User: An arginine on a loop of the small ribosomal subunit protein uS10 sits amid the helices of a 69-residue minibinder. What does editing the binder do?
Target: MAFKDTGKTPVEPEVAIHRIRITLTSRNVKSLEKVCADLIRGAKEKNLKVKGPVRMPTKTLRITTGKTPCGEGSKTWDRFQMRIHKRLIDLHSPSEIVKQITSISIEPGVEVEVTIADA
Starting binder: PKISMREYYRINYRGDKLIERFVEENGLSEDQRYELYDKLDDVMTYVAEYLLEGYDPDKDFDFDFDFDQ

Folding the sequences together gives this model.
Amino acid sequence: MAFKDTGKTPVEPEVAIHRIRITLTSRNVKSLEKVCADLIRGAKEKNLKVKGPVRMPTKTLRITTGKTPCGEGSKTWDRFQMRIHKRLIDLHSPSEIVKQITSISIEPGVEVEVTIADA
Amino acid sequence: PKISMREYYRINYRGDKLIERFVEENGLSEDQRYELYDKLDDVMTYVAEYLLEGYDPDKDFDFDFDFDQ
Repeated sequence: MAFKDTGKTPVEPEVAIHRIRITLTSRNVKSLEKVCADLIRGAKEKNLKVKGPVRMPTKTLRITTGKTPCGEGSKTWDRFQMRIHKRLIDLHSPSEIVKQITSISIEPGVEVEVTIADA
Repeated sequence: PKISMREYYRINYRGDKLIERFVEENGLSEDQRYELYDKLDDVMTYVAEYLLEGYDPDKDFDFDFDFDQ
């Protein structure tokens, strides 16, 4: 406690509070819900203003695989549908705190993207 | 008829609360809860694609931290 004997954090933080959006995507609804819950809990433990999760439209990707690649005029082929679920969580937080929260909430199969809105 | 982004958030929120209440009141399993969330995702997909004003499937929603109510 050398140069500032107040021993207290600054009256107003020097780090700006940003509007931050965490975008989560996954093929697995269970995993996605778990990560969202963990992020919300972490944000509340840090006394952050948090909104969400907001359900974004689920994308359906159709993956067609051909077992006979040449022009047999296949009347049957394997089709796989992949559903990509997406959530948004909005925070008011310094970016450093968000990085801590998101690093803890890692789960396989869940993609996490952080976007900072400035202005 | 189209709805606003604020109405989209409101439907989203109310849908989540409905599922939470329904699961709790009827003692549903965790698997059943996640299945209901999957169905809510289908509902919200329809709402966004057919009812939301200015919806662009190639573009995320604009930032709006005004989650009033």

Advisor: Every structure and binding effect here comes from computation, not experiment. That arginine is the target's Arg55. Each round alters the template, the best binder so far. Substituted residues are the binder's, and the partners they touch are the target's.

User: Round one is Met44→Glu, in helix 2. The methionine lies against Arg55.

Advisor: Computed binding goes down sharply, with no reliable pose. Despite its charge, Arg55 probably needs nonpolar cover here.

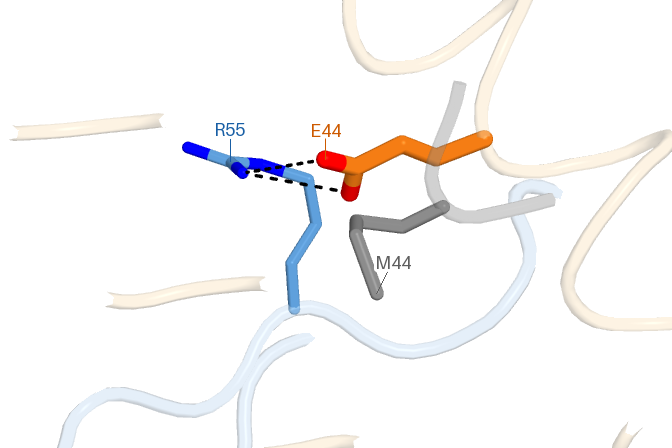
Met44→Glu beside target Arg55, with the old side chain gray, the new orange and the target blue. Throughout, dashed lines are the polar contacts of just the one model drawn; some don't hold up in repeat predictions, and the text doesn't count them.

User: Next is Asn12→Ser/Phe22→Leu/Tyr37→Leu/Phe61→Ile. Asn12 meets Val54 and Arg55, Tyr37 meets Glu33 and Arg55, and Phe61 meets Met56 and Pro57. Phe22 has no lasting partner.

Advisor: Predicted binding is improved, making this the template. Ser12 hydrogen-bonds to Arg55, Leu37 rests on Glu33, and Ile61 keeps its predecessor's partners. Smaller side chains may fit better around Arg55, though no substitution is isolated.

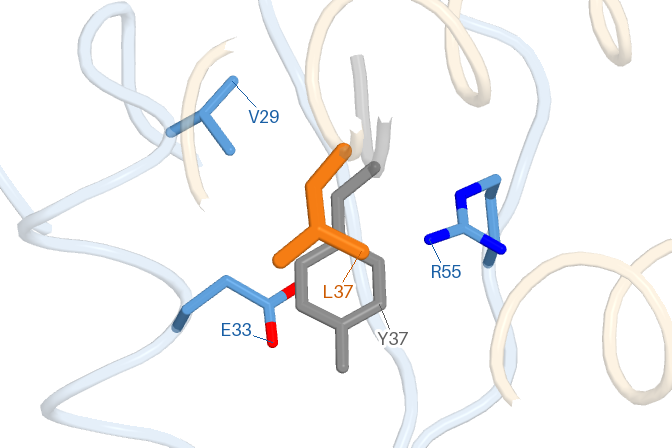
Tyr37→Leu near target Val29, Glu33 and Arg55.

User: And Tyr34→Arg/Phe65→Met/Asp66→Ser? Tyr34 lies on Lys30 and Glu33. In the binder's tail, Phe65 covers Lys51, Gly52, Val54 and Asp90, while Asp66 grazes Lys51.

Advisor: Predicted affinity falls. Met65 keeps only Val54, and Arg34 sits against the target's Lys30 and Lys34. Like charges and reduced packing may both contribute.

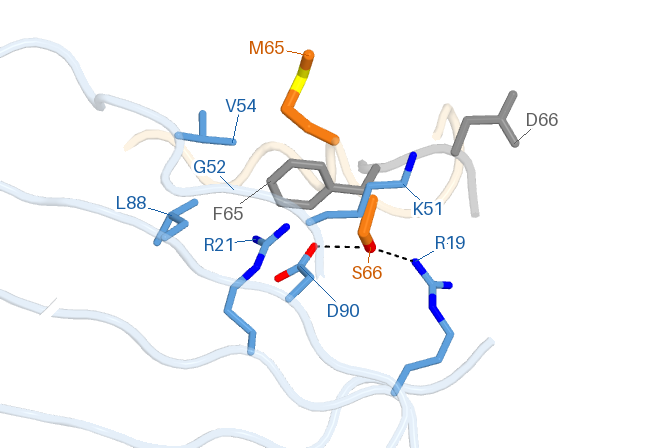
Phe65→Met/Asp66→Ser near target Lys51, Val54 and Asp90.

User: What about Phe67→Tyr? The ring touches Lys49, Val50, Lys51, Asp90 and His92.

Advisor: Predicted binding is essentially unchanged, so the template stays. Tyr67 lies on Lys51 and Val54, suggesting the tail has alternative resting places.

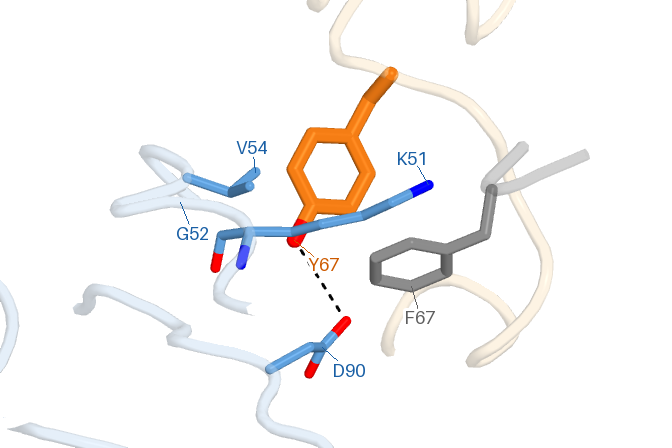
Phe67→Tyr near target Lys51 and Val54, with the old binder overlaid on the new pose.

User: Then Arg33→Ser/Ala48→Ile/Asp58→Glu/Phe67→Met? Arg33 brushes Glu33, Ala48 touches Pro57, Asp58 brushes Lys59, and Phe67 sits as before.

Advisor: This is a much poorer predicted binder, lacking a dependable pose. Ile48 might crowd the target's Pro57, but the cause is unresolved.

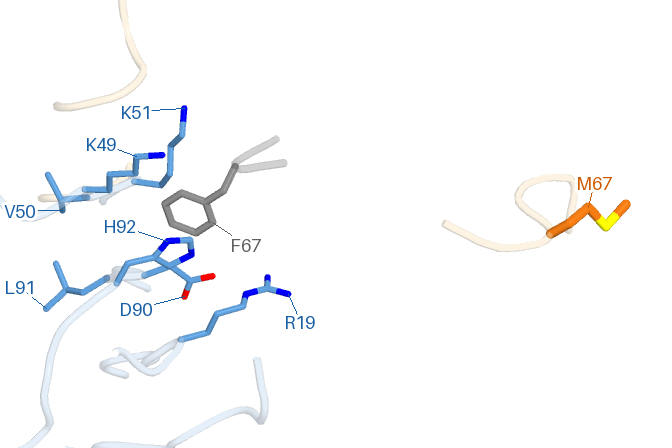
Phe67→Met, overlaid on the earlier pose, near target Lys49, Lys51 and His92.

User: Tyr9→Ala removes a helix 1 ring that touches Val54.

Advisor: Computed binding holds about level, and the template stays. Alanine still reaches Val54, so the ring seems dispensable.

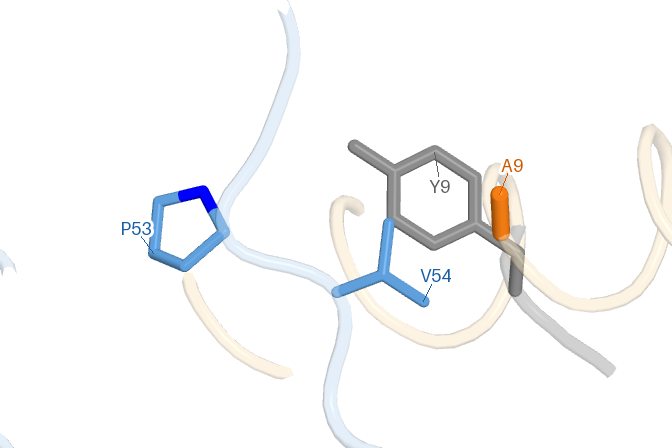
Tyr9→Ala beside target Pro53 and Val54.

User: What of Tyr9→Ala/Asp64→Glu/Phe67→Tyr? Asp64 forms a salt bridge with Arg19, and the rings sit as before.

Advisor: Predicted affinity rises, and all three are carried forward. Ala9 and Tyr67 touch Val54, while Glu64 makes a backbone hydrogen bond to Arg21. The other two are neutral alone, so Glu64 or the combination may be responsible.

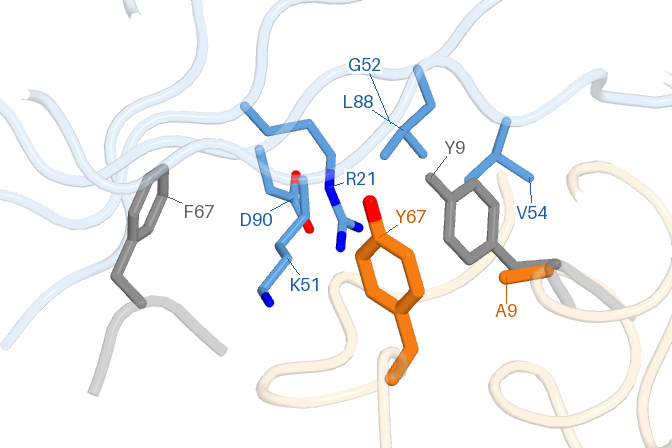
Phe67→Tyr/Tyr9→Ala near target Lys51 and Val54, with the old binder overlaid on the new pose.

User: Glu64→Arg reverses the charge of that residue bonded to Arg21.

Advisor: Predicted binding barely moves, and Glu64 stays. Arg64 nears the like-charged Arg19, while the binder's Phe65 shifts onto Lys51, Gly52 and Val54. An acid here appears unnecessary.

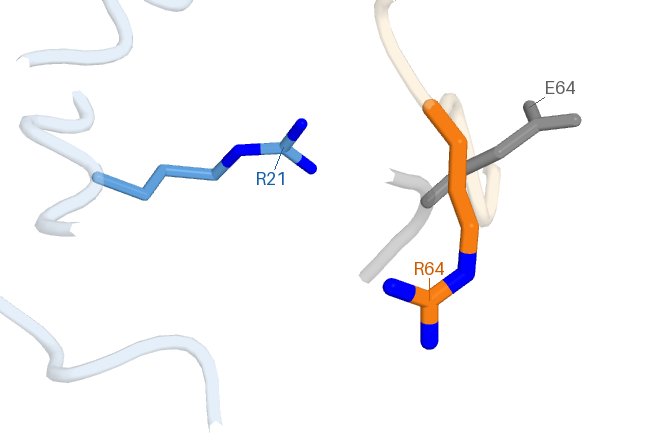
Glu64→Arg beside target Arg21.

User: How about Tyr34→Trp/Leu37→Phe/Asp38→Pro/Phe63→Met? Tyr34 touches Lys30 and Glu33, Leu37 touches Glu33 and Arg55, and Phe63 touches Arg21. Asp38 meets Val29 and pairs with Arg83.

Advisor: Computed binding goes down steeply. Trp34 keeps its partners, but Phe37 and Met63 hardly reach theirs. Pro38 loses the salt bridge and may also distort helix 2.

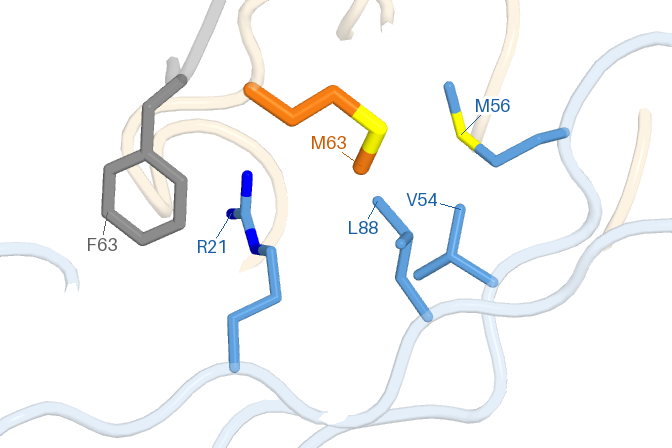
Phe63→Met near target Arg21, Met56 and Leu88, with the old binder overlaid on the new pose.

User: And Asp38→Asn/Asp42→Phe/Phe65→Val? Both aspartates pair with Arg83, and Phe65 now rests on Arg19 and His92.

Advisor: Predicted binding is reduced. Both salt bridges vanish and Val65 only skims Arg21. Lost charge pairing and lost packing are each plausible causes.

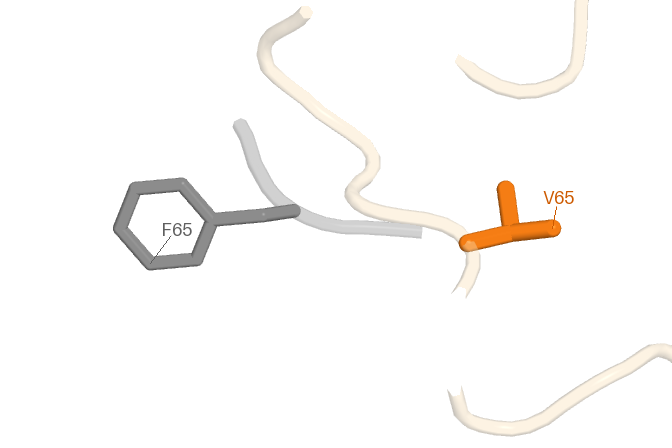
Phe65→Val, with the old binder overlaid on the new pose and no target residue close enough to draw.

User: Next is Thr45→Tyr/Pro57→Asp/Glu64→Asp. Thr45 touches the target's Pro57 and hydrogen-bonds to Thr58's backbone. The binder's own Pro57 grazes Lys59, and Glu64 bonds to Arg21.

Advisor: Predicted affinity falls a long way. The pose shifts, with Asp57 pairing with Lys86, and Asp64 with Arg19 and Lys49. Tyr45 lies on Thr58 and Thr60 without the hydrogen bond, perhaps too bulky for the original fit.

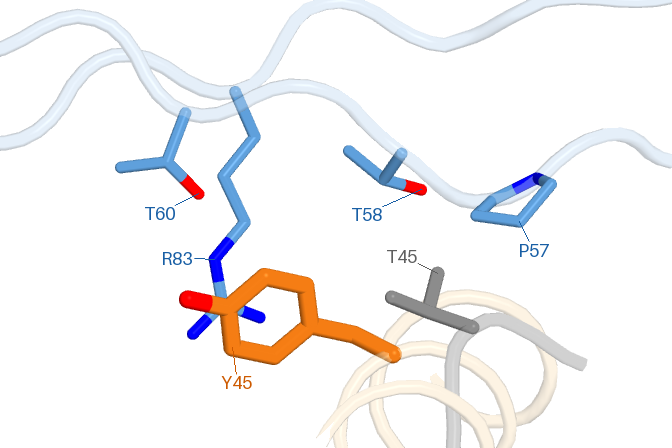
Thr45→Tyr near target Pro57, Thr58 and Thr60.

User: Then Met5→Leu/Asp16→Val/Asp38→Glu/Asp68→Glu? Met5 touches Met56, and the aspartates pair with Arg55, Arg83 and Lys51, respectively.

Advisor: It is a far poorer predicted binder. Val16 still touches Arg55 and Glu38 touches Val29, but Leu5 and Glu68 lose steady contact. None of those salt bridges survives, suggesting that reach matters as well as charge.

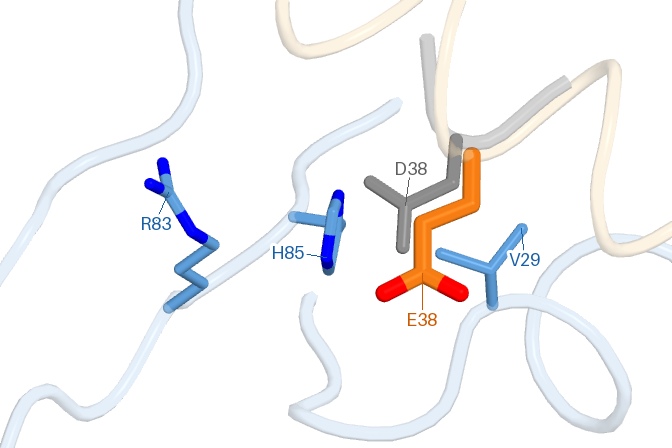
Asp38→Glu near target Val29, Arg83 and His85.

User: What does Met5→Gln do to that helix 1 residue on Met56?

Advisor: Computed binding goes up, giving a new template. Gln5 has no lasting partner, but the binder's Phe63 now reaches Met56 and its Pro57 makes a backbone hydrogen bond to Lys59. The benefit may be indirect.

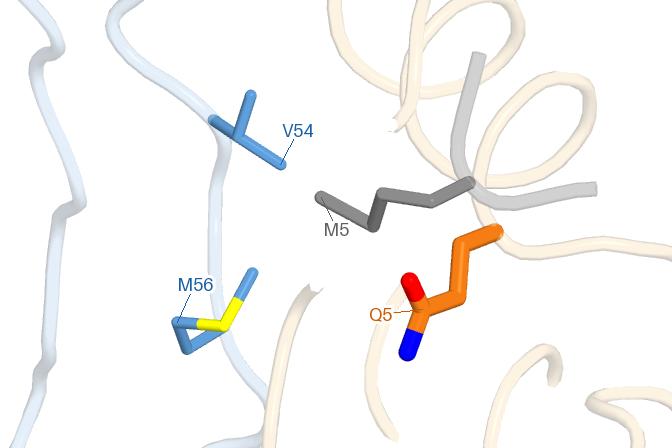
Met5→Gln near target Val54 and Met56.

User: And Leu37→Glu/Asp42→Glu/Thr45→Ile/Ile61→Thr? Leu37 touches Glu33, Asp42 pairs with Arg83, Thr45 bonds to Thr58, and both Thr45 and Ile61 touch Pro57.

Advisor: Predicted binding is greatly reduced. Glu37 gains a salt bridge to Arg55 but sits beside the like-charged Glu33. Glu42 and Thr61 barely reach their partners, and Ile45 cannot make the side-chain hydrogen bond. These costs probably outweigh the new pairing.

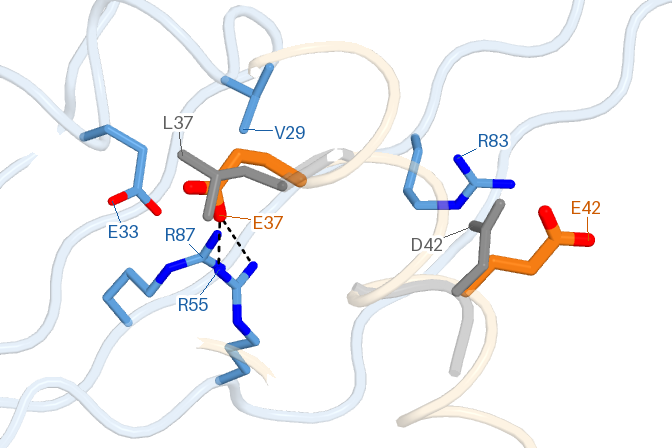
Leu37→Glu/Asp42→Glu near target Glu33, Arg55 and Arg83.

User: What about Tyr34→Gln/Tyr55→Met/Asp60→Glu? Tyr34 covers Lys30 and Glu33, Tyr55 covers Pro57, and Asp60 pairs with Lys86.

Advisor: Predicted affinity falls sharply, and no trustworthy pose emerges. Losing the flat aromatic surfaces may matter, though the substitutions cannot be separated.

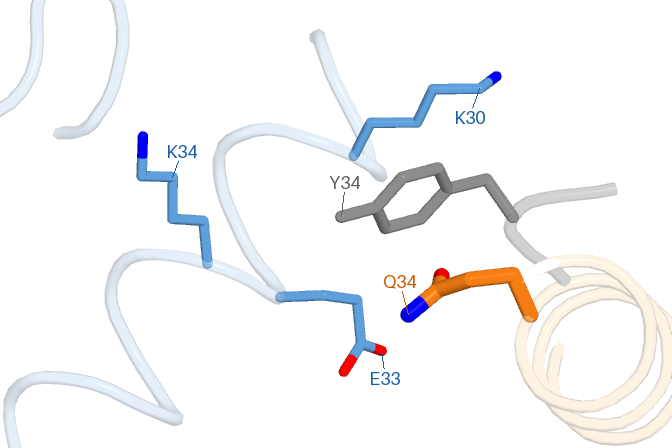
Tyr34→Gln near target Lys30, Glu33 and Lys34.

User: Tyr67→Phe restores the starting residue where tyrosine touches Val54.

Advisor: Computed binding goes down. Phe67 touches Val54 and Asp90, but the tail loses its bonds to Arg19, Arg21 and Lys51. Since the opposite swap is neutral in round four, the hydroxyl's value seems to depend on context.

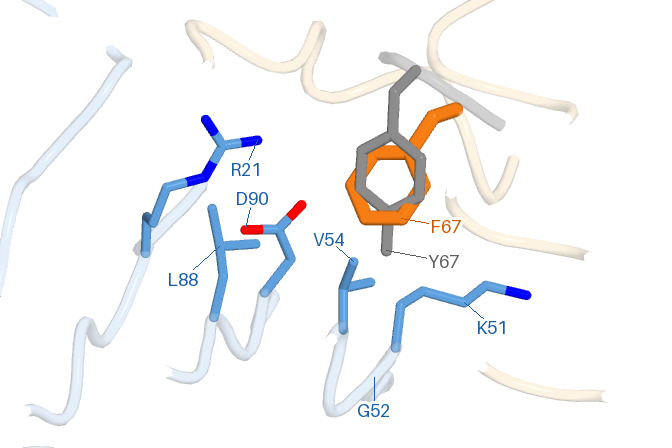
Tyr67→Phe near target Val54 and Asp90, with the old binder overlaid on the new pose.

User: And Ala9→Ile/Asp41→Lys/Tyr46→His/Phe65→Tyr? Ala9 touches Val54, and Asp41 pairs with Arg55 and Arg87 and hydrogen-bonds to His85. Tyr46 has no steady partner, while Phe65 covers Arg19, Ile20, Arg21 and Ala117.

Advisor: The result is a much poorer predicted binder with no credible pose. A lysine among those arginines is the likeliest cause, though it is not tested alone.

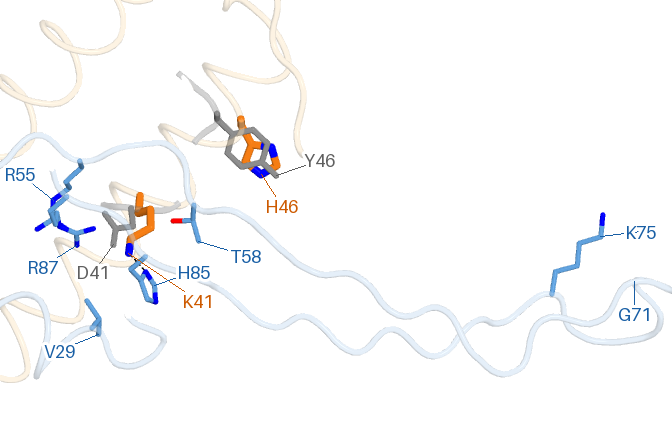
Asp41→Lys/Tyr46→His near target Arg55, His85 and Arg87.

User: Which design is best overall, and what does this target want?

Advisor: The round thirteen template, carrying Met5→Gln/Tyr9→Ala/Asn12→Ser/Phe22→Leu/Tyr37→Leu/Phe61→Ile/Asp64→Glu/Phe67→Tyr, is a far better predicted binder than the start, with a confidently modelled interface.
Final binder: PKISQREYARISYRGDKLIERLVEENGLSEDQRYELLDKLDDVMTYVAEYLLEGYDPDKDIDFEFDYDQ

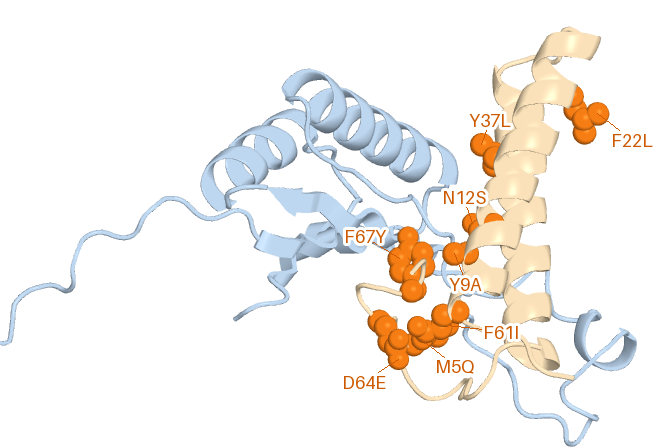
The final complex, with the target pale blue, the binder pale orange and changed side chains as orange spheres.

The predictions favor surrounding the target's Arg55 with both charge and grease. Binder Asp16 and Asp41 supply salt bridges, Leu40 and Met44 supply nonpolar cover, and Tyr8 and Ser12 bond to its backbone. They also favor short acids at binder positions 38 and 42 for the target's Arg83, and at 60 for its Lys86.

Binder Thr45, Ala48, Tyr55 and Ile61 enclose the target's Pro57, and binder Tyr34 lies across its Lys30 and Glu33. In the tail, the predictions favor rings at 63 and 65 and, in this setting, tyrosine at 67, while positions 9 and 64 are more tolerant.

The clearest thing to avoid is glutamate at 44. Positive charge at 34 or 41, proline in helix 2, extra bulk at 45 or 48 and lengthened interface aspartates also look unfavorable, though that evidence comes only from combined substitutions.